Student: The target is a DUF5919 domain-containing protein from Micromonospora coxensis: MAELQQRIREGVDVRFLVLNPRSPHVEATAREFMISTVQLREENRLHLRSLIDLRDFSLACEAGSARPGSVAIRLYDAPPRMRSYSFDQPDGTSFFVPYLNRSPSRPLPVFEARNDAAVAQRYLAAIENLWSAPDTVTAEAFLAQDPSYL

The starting minibinder is: KKKIFLFLPPKRHKDPDDFEDSDDIEKFLNGDVDPDVKKSRKLFAKLFYFFFFGIDSEDFDRFRNLEVIRVN

In silico complex, binder last:
Amino acid sequence: MAELQQRIREGVDVRFLVLNPRSPHVEATAREFMISTVQLREENRLHLRSLIDLRDFSLACEAGSARPGSVAIRLYDAPPRMRSYSFDQPDGTSFFVPYLNRSPSRPLPVFEARNDAAVAQRYLAAIENLWSAPDTVTAEAFLAQDPSYL
Amino acid sequence: KKKIFLFLPPKRHKDPDDFEDSDDIEKFLNGDVDPDVKKSRKLFAKLFYFFFFGIDSEDFDRFRNLEVIRVN
Repeated sequence: MAELQQRIREGVDVRFLVLNPRSPHVEATAREFMISTVQLREENRLHLRSLIDLRDFSLACEAGSARPGSVAIRLYDAPPRMRSYSFDQPDGTSFFVPYLNRSPSRPLPVFEARNDAAVAQRYLAAIENLWSAPDTVTAEAFLAQDPSYL
Repeated sequence: KKKIFLFLPPKRHKDPDDFEDSDDIEKFLNGDVDPDVKKSRKLFAKLFYFFFFGIDSEDFDRFRNLEVIRVN
């Protein structure tokens, strides 16, 4: 987290895309990860808490007349199929980590690609589509509907 | 302007005792790559271990279930 805070101080914009805790796909995902739905919902809550803390850090920097990067958080409503870590767009490097069915304790393959590689562009475009999907909501909209969630 | 996009797992952590030791993460972090890739690899490893395993530490001497494959 300290490294993300430093990138934000430097003016780097950060976007987070996470599964909506109210999504019907939470139960199916818990089954794929071989964990309880309660456990998965609790872990999703902790993730969102950490992301909100990072957004609050950015807002505090801005209030102090710094020019930080922004932090945007969205909650998607689709089956989770992968995770990715994309750095220094439009240049730089991405790491794509697909989910494997019923293999949660096995080595996870991580695919490293330059952002301008054709394979990276295809995955990044799909993730952008999910970010912009009608069912994807901002963290602000989600918390307005469920103020006691955190 | 540079940007970071993190598509995160729905699950934060897993019991570390379920994983086998590997030196692959050390080889990955110390690989002969351009400096910008090396910096991104280090940041990726820290974020992956934080969001997947709940480890908020620079100490990840015990390797965790990763196999990194470069794609052109």

Tutor: All structures and outcomes here come from computation, not measurement.

Student: The binder's loop residue Leu8 nestles against target Phe16, Val18 and Leu51, and its strand residue Glu67 pairs backbones with target Val110. Describe the change in predicted affinity from Leu8Phe with Glu67Ala.

Tutor: Predicted affinity falls sharply, and the binder cannot be placed reliably. Phenylalanine may crowd Leu8's site, though either mutation could be responsible.

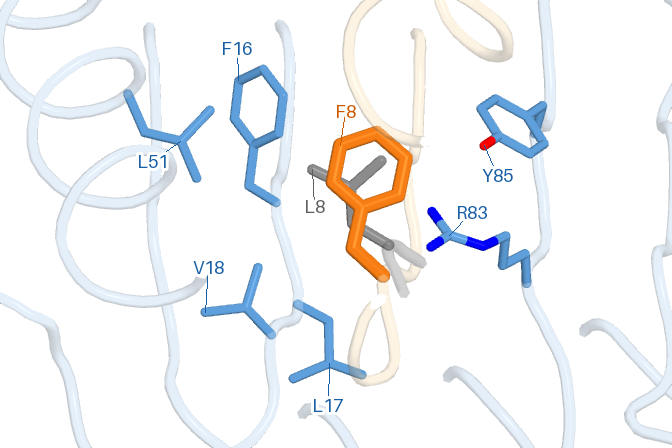
Leu8Phe near target Phe16, Val18 and Leu51, with the old side chain gray, the new one orange and target residues blue. Throughout, dashed lines are the polar contacts of just the one model drawn; the description keeps to bonds found in a majority of the models.

Student: Loop residue Pro10 sits among target Leu19, Phe33 and Tyr99, while His13 grazes target Glu43. If we make Pro10His and His13Lys, do we lose affinity?

Tutor: Yes, predicted affinity falls, leaving the pose uncertain. Polar histidine may suit that largely hydrophobic pocket poorly.

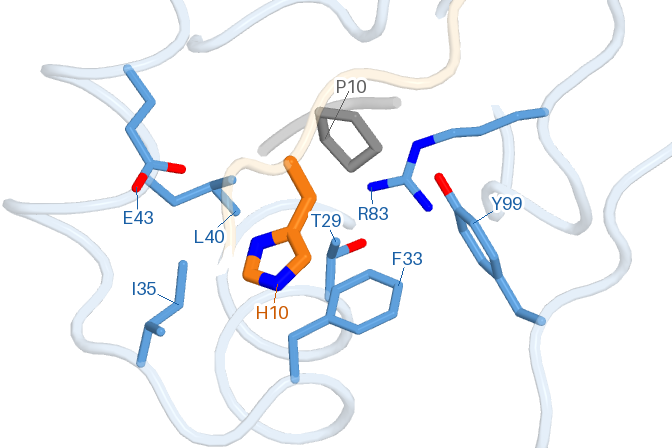
Pro10His near target Thr29, Phe33 and Tyr99.

Student: Ile4, on the first strand, touches target Val12, Val14 and Phe87. Leu47, on the second helix, touches target Leu4, Tyr85 and Phe87. Tell me if Ile4Asn with Leu47Val compromises binding.

Tutor: Yes, predicted binding is severely compromised, with no dependable pose. Both mutations remove hydrophobic surface, probably loosening the packing around target Phe87.

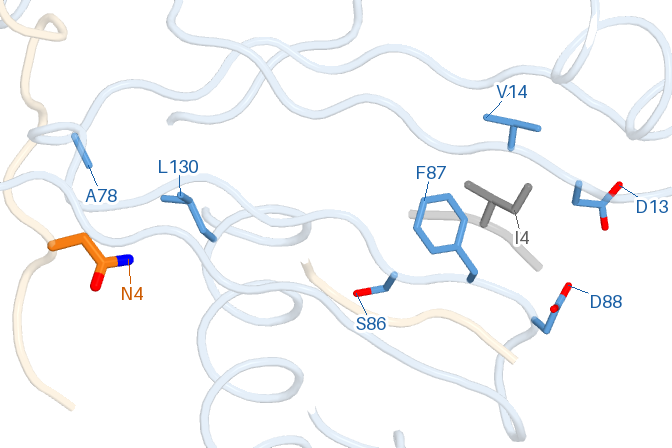
Ile4Asn, laid onto the earlier design's pose, near target Val14 and Phe87.

Student: Phe28, on the first helix, rests against target Phe95. Is Phe28Met with Leu47Met a stronger or weaker binder than the best design so far?

Tutor: Much weaker, by prediction, and its placement is unclear. Methionines are hydrophobic too, so shape may matter at one or both sites.

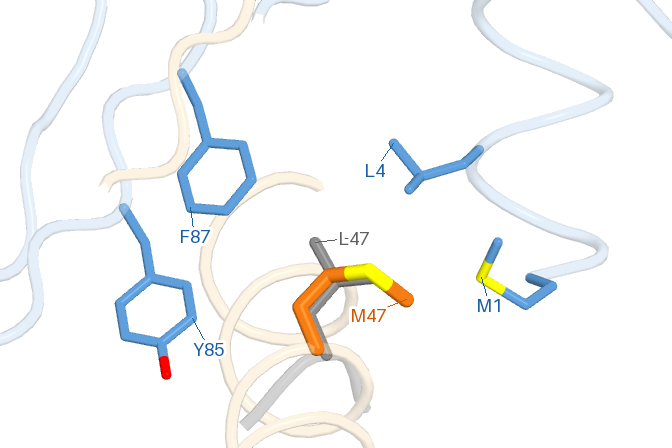
Leu47Met near target Leu4, Tyr85 and Phe87.

Student: Back to Pro10 in its pocket, and loop residue Lys14, which touches target Ser105. What does Pro10Val with Lys14Tyr do to affinity?

Tutor: Raises it greatly, in the prediction, so both carry forward. Val10 contacts target Thr29, Phe33, Leu40 and Pro80, and its backbone hydrogen-bonds to target Tyr99. Tyr14 makes no lasting contact. Valine likely helps by staying nonpolar while supplying the backbone NH that proline lacks, but its effect isn't isolated.

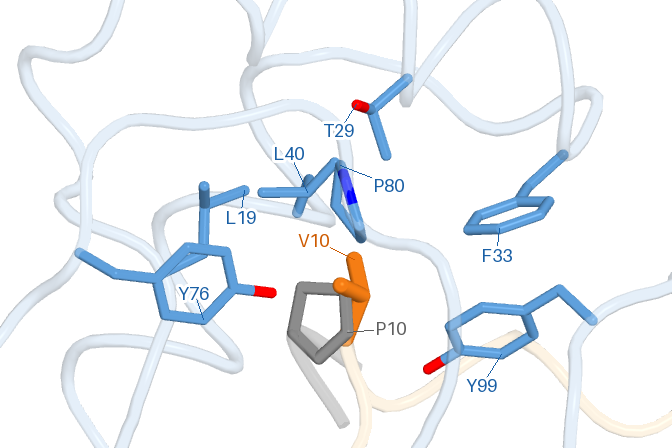
Pro10Val near target Phe33, Leu40 and Tyr99.

Student: Terminal Lys1 now skims target Gln89, and Phe28 still meets target Phe95. Does Lys1Met with Phe28Trp outperform the best design so far?

Tutor: No, it is predicted to underperform. Met1 only brushes target Gln89 and Pro90, and Trp28 keeps the Phe95 contact. The larger ring may fit awkwardly, but the contacts don't settle it.

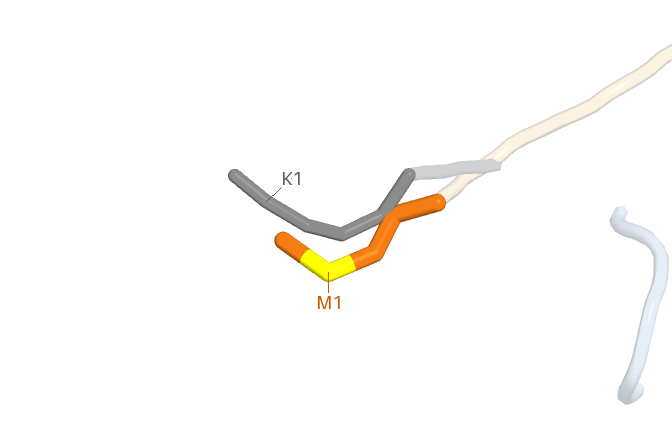
Lys1Met, with no target residue close enough to be drawn.

Student: Ile4 also reaches target Arg7, and helical Phe50 leans on target Met1. Describe the predicted effect of Ile4Leu with Phe50Glu.

Tutor: Predicted affinity falls. Leu4 keeps the strand pairing but loses target Arg7, while Glu50 trades packing for a hydrogen bond to target Met1's backbone. Losing the strand-favoring isoleucine or the nonpolar contact could explain it.

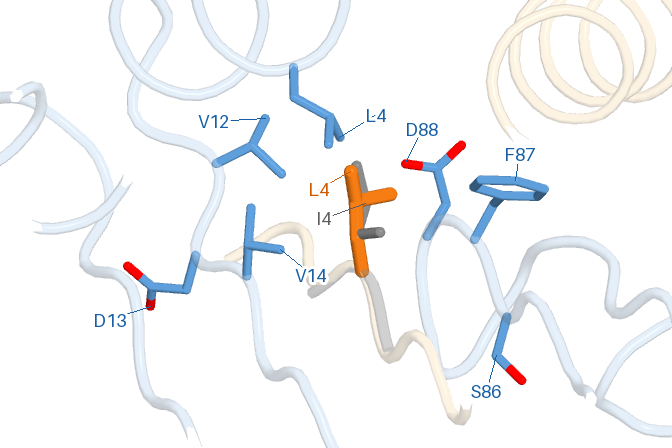
Ile4Leu near target Val12, Val14 and Phe87.

Student: Phe50 touches target Met1, and nearby Phe52 hardly reaches target Arg83. If we make Phe50Tyr and Phe52Glu, do we lose affinity?

Tutor: No, we gain predicted affinity, and both are kept. Tyr50 preserves the packing, and Glu52 forms a salt bridge with target Arg83. That charge pairing is the likelier cause.

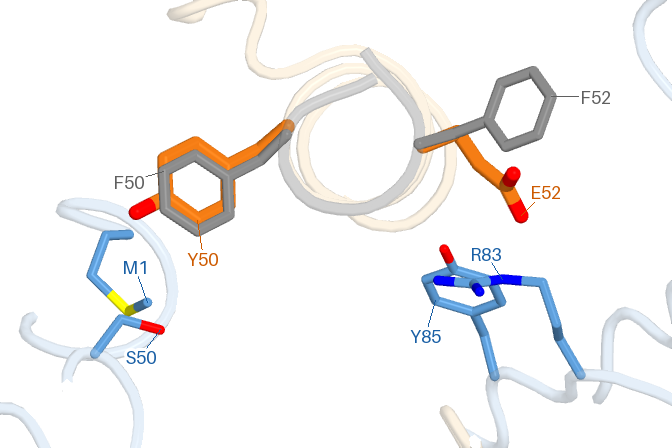
Phe52Glu and Phe50Tyr near target Met1, Arg83 and Tyr85.

Student: Loop residue Phe19 lies against target Arg106, and Tyr50 against target Met1. Tell me if Phe19Leu with Tyr50Leu compromises binding.

Tutor: No, predicted binding is about the same, and neither is adopted. Leu19 has no stable contact and Leu50 only grazes target Met1, suggesting neither ring is essential.

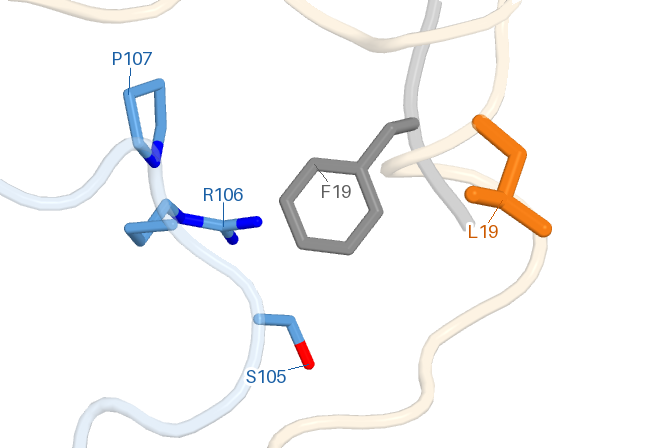
Phe19Leu near target Ser105, Arg106 and Pro107.

Student: Lys1 currently forms a salt bridge with target Asp13, while loop residue Arg64 has no steady partner. Is Lys1Met with Arg64Pro stronger or weaker?

Tutor: Stronger, by prediction, making it the best design so far. The binder's Met1 settles against target Phe87 and Asp88, and Pro64 against target Leu108. Proline may also stiffen the approach to the second strand. Lys1Met lost ground alongside Phe28Trp, so its own contribution is uncertain.

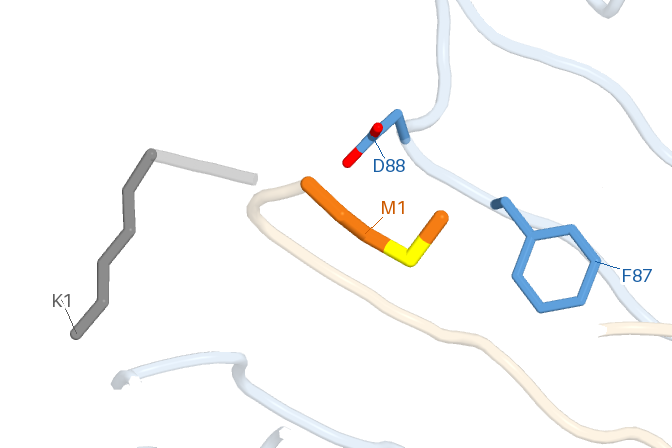
Lys1Met near target Phe87 and Asp88, with the old binder laid onto the new pose.

Student: Loop residue Pro9 tucks among target Tyr76, Met82 and Tyr99, and pairs backbones with target Leu19. Leu47 retains its original partners. What does Pro9Tyr with Leu47Val do to affinity?

Tutor: Lowers it greatly, in the prediction. Tyr9 shifts toward target Thr29 and Phe33, losing the backbone bond, and Val47 no longer reaches target Phe87. One side chain seems too large, the other too short.

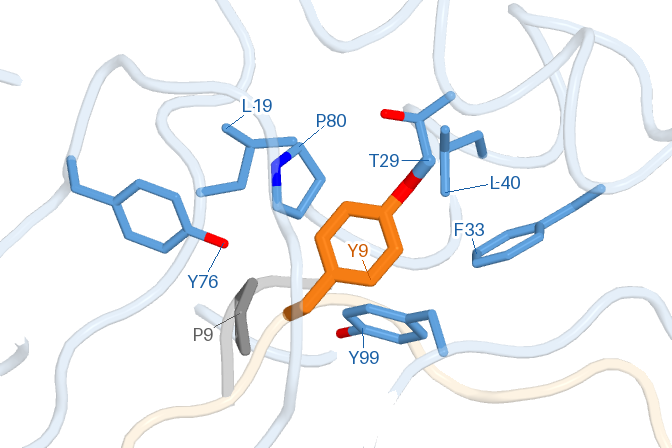
Pro9Tyr near target Leu19, Phe33 and Tyr99.

Student: Helical Asp36 brushes target Arg114, and Arg70, on the second strand, forms a salt bridge with target Glu112. Does Asp36Tyr with Arg70Ala outperform the best design so far?

Tutor: No, it is predicted to underperform badly, without a trustworthy pose. Both mutations remove a charge complementary to the target, which plausibly matters.

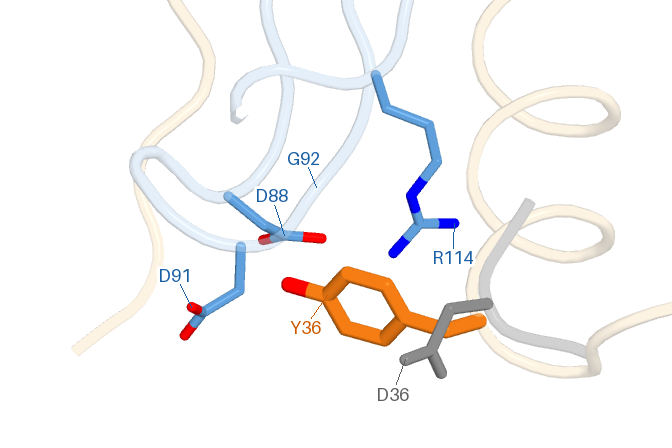
Asp36Tyr near target Asp88, Asp91 and Arg114.

Student: Loop residue Asp56 hydrogen-bonds to the backbone of target Met1 and Ala2. Describe the predicted effect of Asp56Phe with Leu47Val.

Tutor: Predicted affinity falls steeply. Phe56 cannot make those bonds and finds no steady partner, while Val47 again misses target Phe87. Every mutant replacing Leu47 has fared badly, which suggests leucine matters, although each carried another mutation.

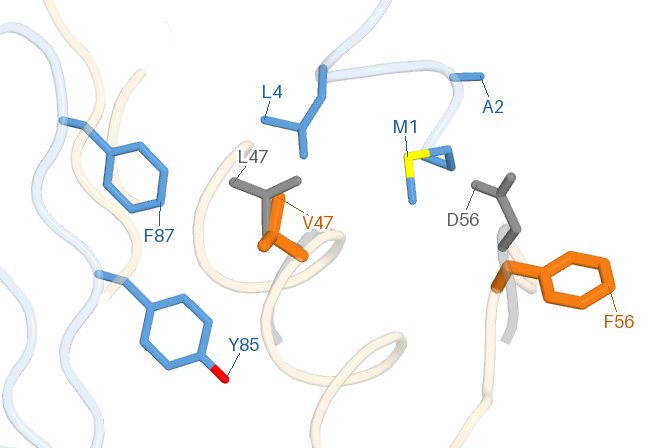
Leu47Val and Asp56Phe near target Met1, Ala2, Leu4 and Phe87.

Student: Strand residue Leu6 touches target Leu4, Phe16 and Tyr85, and pairs with target Arg15 and Leu17. Loop residue Glu20 has no regular contact. If we make Leu6Tyr and Glu20Leu, do we lose affinity?

Tutor: Yes, predicted affinity falls a long way. Tyr6 loses target Leu4 and the backbone bond to Arg15, while Leu20 stays unengaged. The bulky ring probably disturbs the strand pairing.

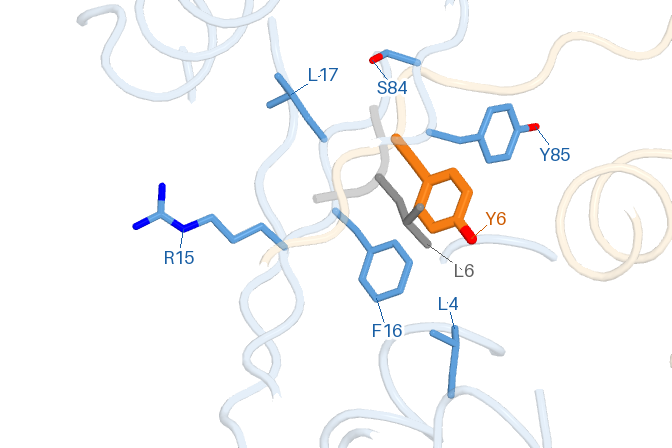
Leu6Tyr near target Leu4, Phe16 and Tyr85.

Student: Glu52 bridges to target Arg83 and hydrogen-bonds to target Tyr85, while Glu20 remains free. Tell me if Glu20Asp with Glu52Tyr compromises binding.

Tutor: Yes, predicted binding suffers greatly. Tyr52 lies against target Arg83 and Leu108 but loses both polar interactions, and Asp20 just skims target Arg106. Together with the earlier gain, this suggests position 52 needs an acid.

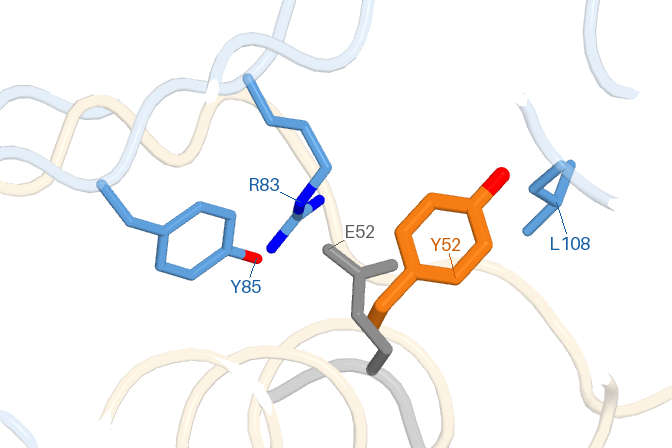
Glu52Tyr near target Arg83, Tyr85 and Leu108.

Student: Lys2's backbone bonds to target Asp13 and Asp88, and helical Lys46 forms a salt bridge with target Glu3. Is Lys2Phe with Lys46Tyr stronger or weaker?

Tutor: Far weaker, by prediction. Phe2 touches target Val12, Phe87 and Asp88, and Tyr46 hydrogen-bonds to the backbone of target Met1 and Ala2. These apparently cannot replace the lost Asp13 pairing and salt bridge.

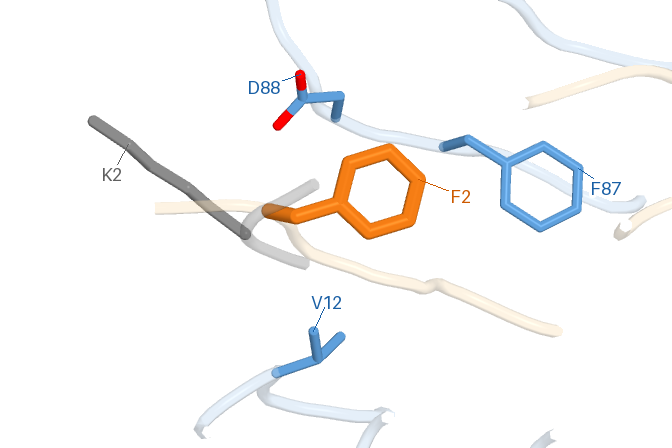
Lys2Phe near target Val12, Phe87 and Asp88.

Student: On the second helix, Val37 touches target Arg114, while Arg41 lies on target Phe95 and bridges to Glu112. What does Val37Phe with Arg41Met do to affinity?

Tutor: Lowers predicted affinity substantially. Both new side chains touch target Phe95, and Phe37 meets Glu112, but the salt bridge is gone. Exchanging that acid's charged partner for a nonpolar neighbor is probably costly.

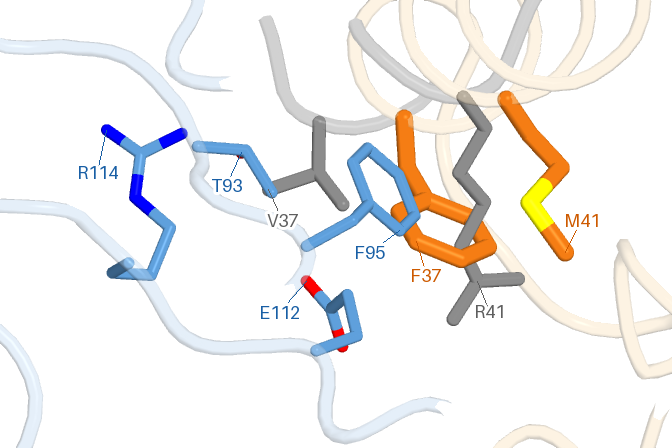
Val37Phe and Arg41Met near target Phe95, Glu112 and Arg114.

Student: Glu67 and Ile69 pair backbones with the target strand from Leu108 to Glu112, and Ile69 touches target Phe111. Does Glu67Leu with Ile69Asp outperform the best design so far?

Tutor: No, it is predicted to fall far short. The pairing survives, and Leu67 adds contact with target Pro107. But Asp69 puts a charge against Phe111 and is a poor strand former, making it the likelier cause.

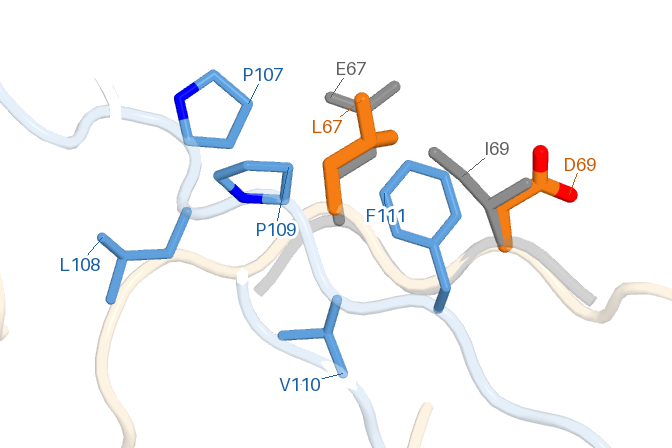
Glu67Leu and Ile69Asp near target Pro107, Val110 and Phe111.

Student: The binder's Met1 rests on target Phe87 and Asp88, and Tyr50 on target Met1. Describe the predicted effect of reverting both, with Met1Lys and Tyr50Phe.

Tutor: Predicted affinity falls. Lys1 returns to target Asp13, binder Lys2 and Lys3 lose hydrogen bonds to target Asp88, and Phe50 keeps its packing. Since position 50 tolerated leucine, losing methionine seems the likelier cause.

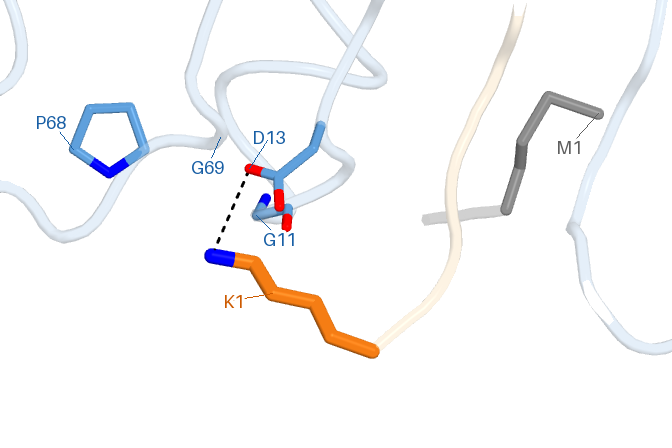
Met1Lys near target Gly11 and Asp13, with the old binder laid onto the new pose.

Student: Which design is best overall?

Tutor: The one carrying Lys1Met, Pro10Val, Lys14Tyr, Phe50Tyr, Phe52Glu and Arg64Pro. It is predicted to bind far better than the start, with a confidently modelled interface: MKKIFLFLPVKRHYDPDDFEDSDDIEKFLNGDVDPDVKKSRKLFAKLFYYFEFGIDSEDFDRFPNLEVIRVN

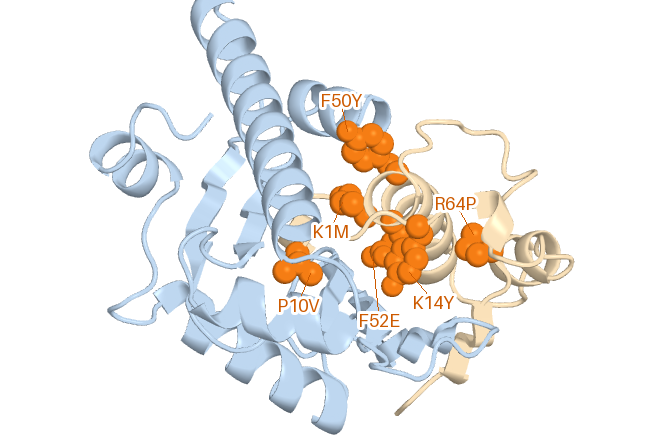
The final complex, with the target pale blue, the binder pale orange and side chains that differ from the start as orange spheres.

Student: What does this target want from a binder?

Tutor: Mutations came in pairs, so individual preferences are inferences. The predictions favor two strands pairing with the target's backbone. The first carries hydrophobic Ile4, Phe5, Leu6 and Phe7, followed by Leu8, compact Pro9 and nonpolar Val10. The second needs a hydrophobic residue such as Ile69 against target Phe111, with Pro64 in the preceding loop.

The second helix covers target Tyr85, Phe87 and Phe95 using Phe44, Leu47 and Phe48. Around it, the predictions favor complementary charges: Glu52 for target Arg83, Lys46 for target Glu3, and Arg41 and Arg70 for target Glu112. Asp56 caps the start of the target chain, and methionine seems useful at binder position 1. Positions 19 and 50 look more forgiving.

The predictions disfavor large rings at binder positions 6, 8 and 9, polar side chains at 4, 10 and 69, shortening Leu47, and trading those salt bridges for extra packing.